# Substitutions in a minibinder against an Fe-S metabolism associated domain

The binder covered a helical face and neighboring loops of an Fe-S metabolism associated domain-containing protein from Verrucomicrobiota. This surface mixed aromatic and aliphatic side chains with charged ones. All structures and effects reported here were computed, not measured.

Target sequence: MKADEKTLGCLVAFVFMTIQEKRDQLVEELMPFEDHFERFAYVIDRAKSVPPLADEYKIDTFLIKGCISQLWVFPQFKDGKCHYQADSDAAITKGTASLLCELYSDETPESVIALDPDFLADVGITQHLSPNRRNGLTSVRQKIKAYAELCLRNK

Starting binder, 94 residues: SRRRRRRERLYRRALNDLRSKLRAYRRRPPGTAADRRRALEVLLRDIEDLYDIGARVLAANEATEDPAIVALDRRQLRRYARLREAIRRELRRV

Binder helix 1 lay along the target's Glu34 to Lys48. Helix 2 ran from the target loops around Ile68, Ala90 and Arg133 toward Phe37, which helix 3 also touched. Each candidate was made from the running best and compared with it.

## Candidate 1: Y11M/R13G

With Y11M/R13G, predicted binding improved. On helix 1, Met11 lay against target Phe37 and Glu38, as tyrosine had. Gly13 gave up arginine's salt bridge to target Asp45, while its backbone hydrogen-bonded to target Lys48. The salt bridge therefore seemed dispensable, though neither substitution could be credited alone. This became the running best.

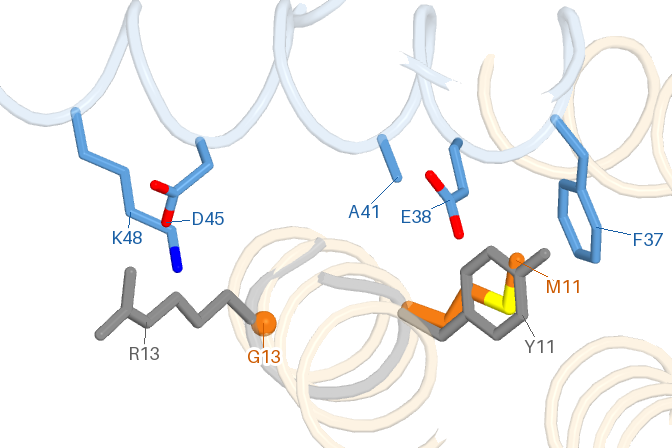
Y11M/R13G near target Phe37, Glu38, Asp45 and Lys48, with old side chains gray, new ones orange and target residues blue. Each close-up shows one of several predicted models, with close polar atoms joined by dashes; some don't hold up in repeat predictions, and the text doesn't count them.

## Candidate 2: L10V/R45F

L10V/R45F left modelled binding about level. Val10 kept target Tyr42 and exchanged Phe33 for Ala41. On helix 2, Phe45 packed against target Ile68, Ser130 and Arg133, removing a positive charge near Arg133 but also a hydrogen bond to Ser130. Gains and losses may have cancelled, and the pair was not kept.

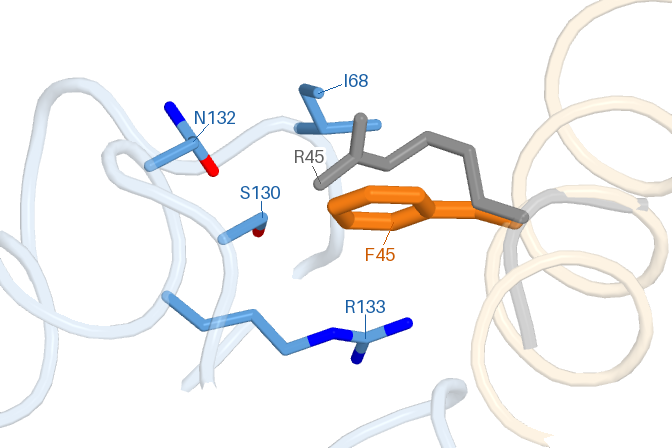
R45F beside target Ile68, Ser130 and Arg133.

## Candidate 3: L10M/V57I

With L10M/V57I, the binder's predicted hold loosened sharply. Met10 left the target's Phe33 and Tyr42 for Glu38 and Ala41, while Ile57, on helix 2, reached target His36 and His128. The pose shifted, and binder Arg3 and Arg7 lost salt bridges to target Glu34 and Glu38, respectively. Either reshaped side chain might have displaced the binder.

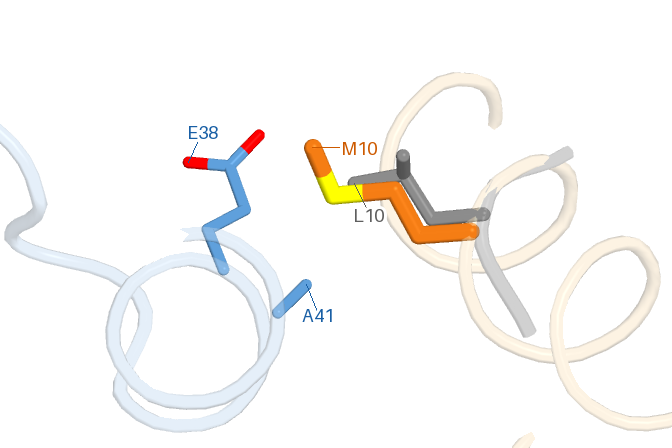
L10M near target Glu38 and Ala41, with the old binder laid onto the new pose.

## Candidate 4: D17L/R45E

When D17L/R45E went into the binder, computed affinity rose. Glu45 formed a salt bridge with target Arg133, where arginine had placed like charges together. Leu17 stayed against target Lys48 but lost Ile44, and binder Lys21 gained a hydrogen bond to the backbone of target Asp89. The charge reversal was a plausible cause, though it was not tested alone. Both substitutions were carried forward.

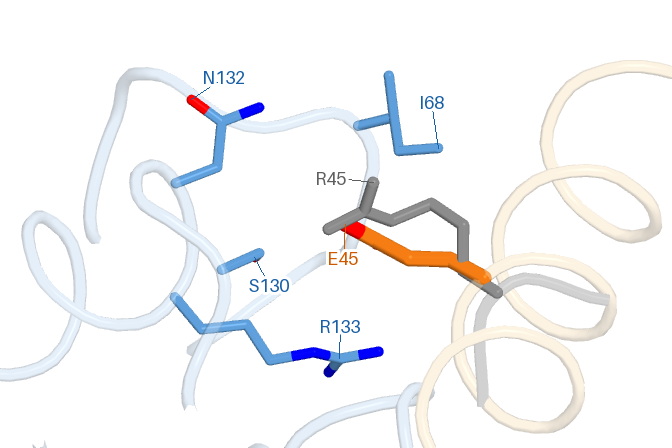
R45E beside target Ile68, Ser130 and Arg133.

## Candidate 5: L10V/G54R

With L10V/G54R, predicted binding weakened. The shorter Val10 kept target Ala41 and Tyr42 but no longer reached Phe33 or Asp45. Arg54, on helix 2, added a salt bridge to target Asp35 and packing against Phe37. L10V had appeared in a neutral pair earlier, which cast some suspicion on the bulky arginine, although its new contacts did not explain the decline.

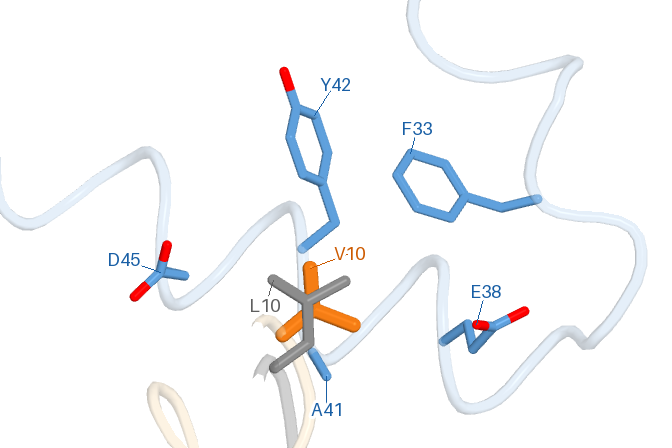
L10V near target Phe33, Ala41, Tyr42 and Asp45.

## Candidate 6: K21N/D46V

K21N/D46V made modelled binding drop steeply. On helix 2, Asp46 had hydrogen-bonded to the backbone of target Ala91 and Ile92 and formed a salt bridge with Arg133. Valine could only pack there, against Ala90 and Ile92. Asn21 also lost lysine's bond to the target Asp89 backbone. Stripping polar partners from this loop probably cost more than the packing returned.

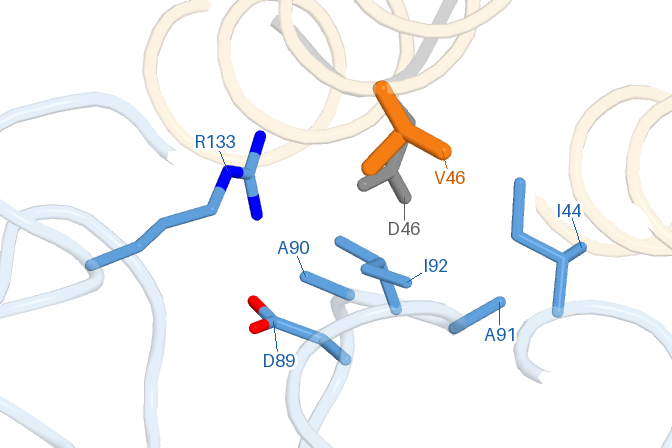
D46V beside target Ala90, Ala91, Ile92 and Arg133.

## Candidate 7: L10K/K21R

With L10K/K21R, the predicted hold became much looser. Arg21 preserved the bond to the target Asp89 backbone and added contact with Ala91. Lys10 stayed against target Phe33 and Tyr42 but traded Ala41 and Asp45 for Glu38, and binder Arg6 lost its salt bridge to Glu38. A charge may have been poorly suited to this partly aromatic patch.

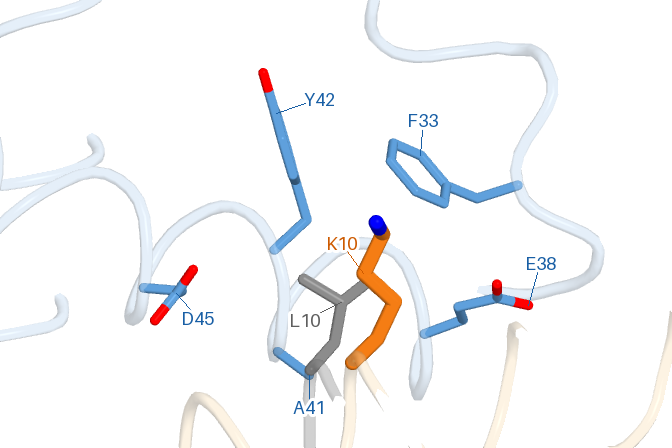
L10K near target Phe33, Glu38 and Tyr42.

## Candidate 8: D46H/L50F

Putting in D46H/L50F cut computed affinity severely. The complex could not be placed with confidence, so the new contacts were unknown. Histidine removed the carboxylate that had served target Ala91, Ile92 and Arg133, and phenylalanine added bulk where Leu50 had fitted against target Ile44 and Ile92. Crowding at either site was possible.

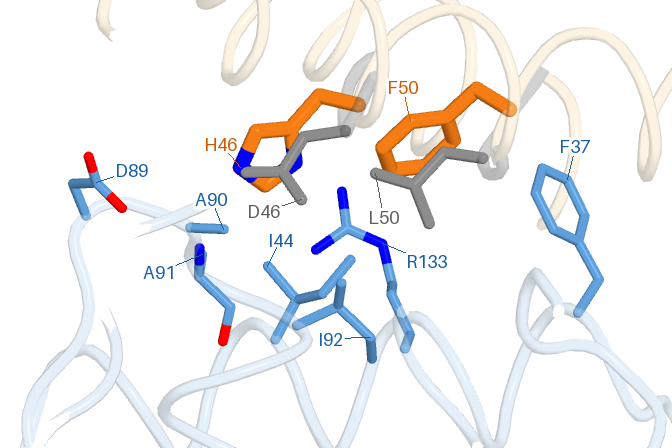
D46H/L50F near target Ile44, Ala91, Ile92 and Arg133.

## Candidate 9: A14P/A39Q

With A14P/A39Q, binding was predicted to improve. On helix 1, Ala14 had only grazed target Ala41 and Ile44, whereas Pro14 packed against both. Position 39, on helix 2, made no consistent target contact before or after. Proline usually strains a helix, but its compact ring may have filled a small gap here. The pair joined the running best.

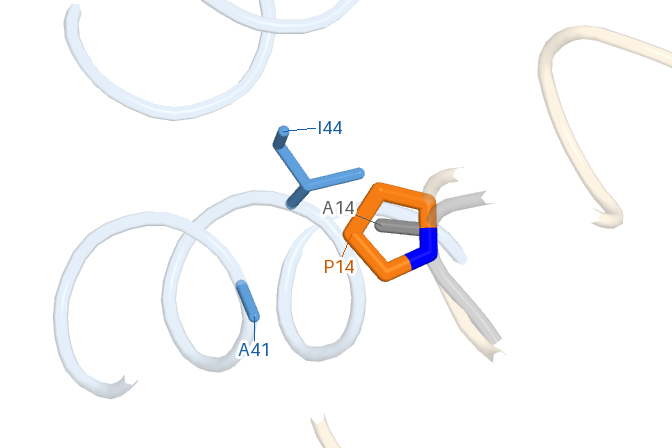
A14P against target Ala41 and Ile44.

## Candidate 10: R6L/V57L

After R6L/V57L, modelled binding held roughly steady. Leu6 lost arginine's salt bridge to target Glu38, but binder Arg3 picked one up, perhaps compensating. Leu57 kept target Asp35 and added Phe37 with no evident net benefit. The running best stayed as it was.

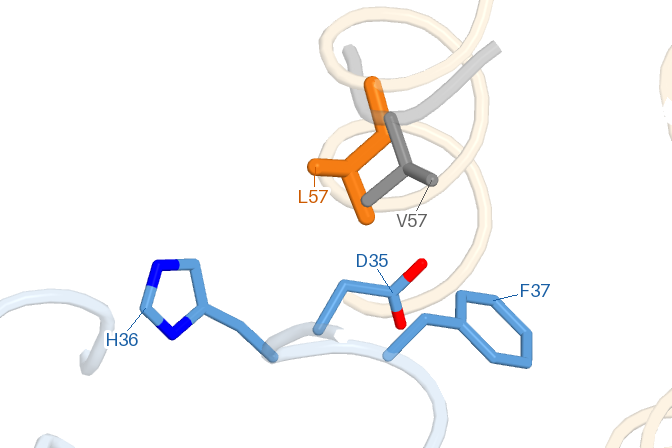
V57L near target Asp35, His36 and Phe37.

## Candidate 11: L10Y/V42N

With L10Y/V42N, the binder's computed hold loosened. Tyr10 added contacts with target Phe33 and Ala41. On helix 2, Val42 had nestled among target Ile68, Ser69, Asp89 and Ala90. Asn42 hydrogen-bonded to Ser69, Asp89 and Arg133 but lost Ile68 and Ala90, and binder Asp49 lost its salt bridge to Arg133. The new hydrogen bonds may not have repaid the cost of burying an amide.

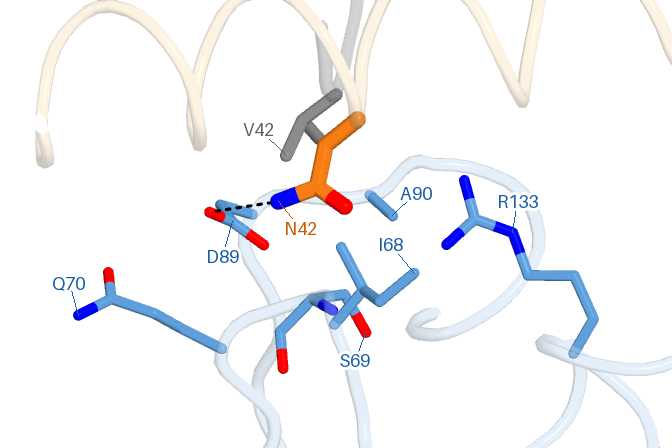
V42N among target Ile68, Ser69, Asp89 and Ala90.

## Candidate 12: R3N/D46I

When R3N/D46I was introduced, predicted affinity fell a long way, and no reliable pose emerged. Asparagine removed the charge that had paired with target Glu34. Isoleucine had no side-chain group to accept hydrogen bonds from the target's Ala91 and Ile92 backbone or to pair with Arg133, which echoed the valine result.

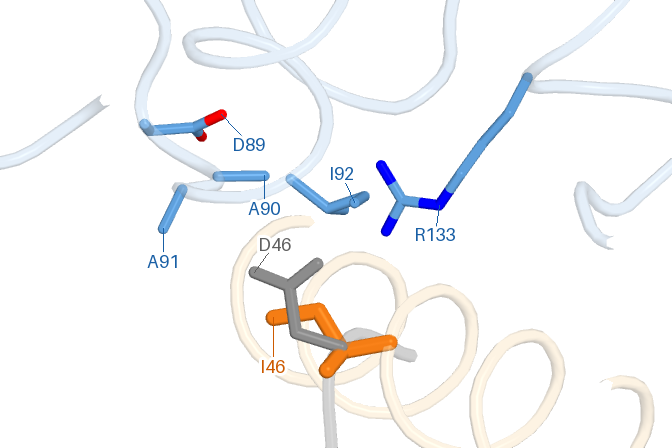
D46I near target Ala91, Ile92 and Arg133.

## Candidate 13: E45S/D46N

With E45S/D46N, modelled binding weakened greatly. Ser45 still hydrogen-bonded to target Arg133, and Asn46 kept the bond to the target Ala91 backbone but not the one to Ile92. Both positions lost their salt bridges to Arg133. Since asparagine nearly matches aspartate in shape, the result suggested that charge mattered in this corner.

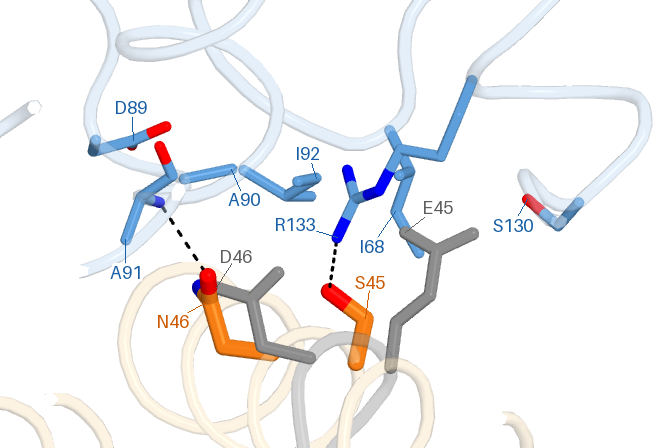
E45S/D46N beside target Ala91, Ile92 and Arg133.

## Candidate 14: P14A/I53E

P14A/I53E lowered predicted binding. The restored Ala14 still packed against target Ala41 and Ile44. On helix 2, Ile53 had lain against target His36, Phe37 and Phe40, whereas Glu53 lost Phe37 and hydrogen-bonded to His128. A carboxylate probably suited this aromatic cluster poorly, though losing the proline may also have contributed.

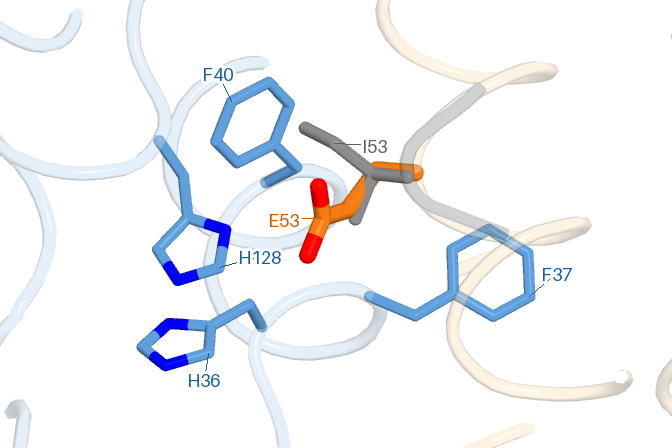
I53E near target His36, Phe37, Phe40 and His128.

## Candidate 15: L17F/L50K

With L17F/L50K, the expected hold loosened drastically, and the binder's position was too uncertain to assign contacts. Leu17 had only brushed the target, while Leu50 had sat against target Phe37, Ile44 and Ile92. Placing a charge in that hydrophobic patch was the likelier problem, although Phe17 was not excluded.

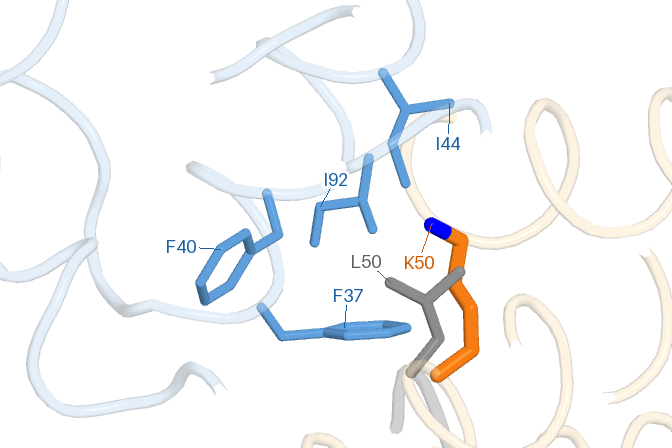
L50K near target Phe37, Ile44 and Ile92.

## Candidate 16: R3Q/P14Y

Once R3Q/P14Y went in, computed affinity fell markedly. Gln3 replaced the salt bridge to target Glu34 with a hydrogen bond. Tyr14 kept target Ile44 but lost Ala41, and binder Asp46 lost its bond to the target Ile92 backbone. The large ring may have wedged the surfaces apart.

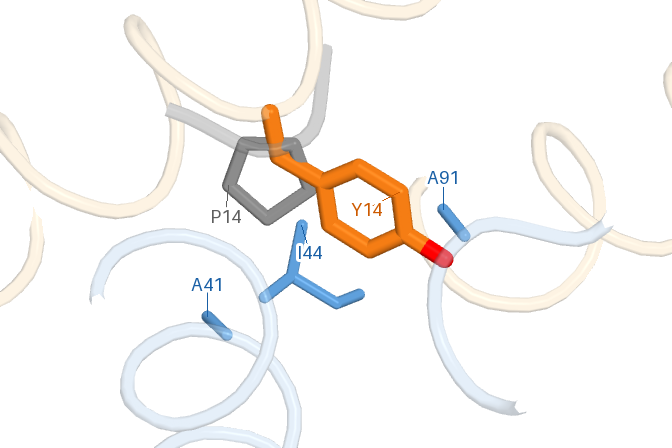
P14Y near target Ala41, Ile44 and Ala91.

## The final design and what the target favored

Candidate 9 was the overall best, carrying Y11M/R13G/A14P/D17L/A39Q/R45E. It was predicted to bind far better than the starting binder, with a confidently modelled interface.

Final binder: SRRRRRRERLMRGPLNLLRSKLRAYRRRPPGTAADRRRQLEVLLEDIEDLYDIGARVLAANEATEDPAIVALDRRQLRRYARLREAIRRELRRV

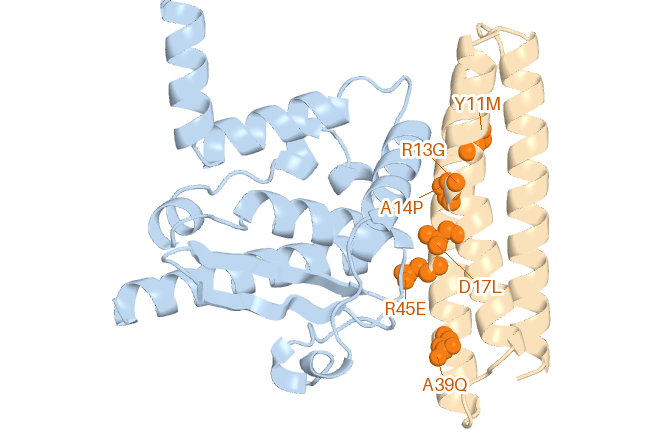
The whole final complex, with the target pale blue, the binder pale orange and side chains that differ from the start as orange spheres.

Because substitutions came in pairs, preferences at single positions remained inferences. The predictions most consistently favored Asp46, which bound the target's Ala91 and Ile92 backbone and Arg133; every candidate replacing it fared far worse. They also favored further acidic side chains around target Arg133, supplied by Glu45 and Asp49.

For packing, they favored aliphatic residues: Leu50 and Ile53 around target Phe37, Val42 against target Ile68 and Ala90, and Leu10 beside target Tyr42. Position 14 suited a compact residue against target Ala41 and Ile44, with proline in the best design. Binder arginines 3, 6 and 7 complemented the target's Glu34, Asp35 and Glu38, though Arg6 appeared replaceable.

The predictions argued against neutralizing position 46, putting charges at 10, 50 or 53, making 42 polar, or adding large rings at 14 or 50.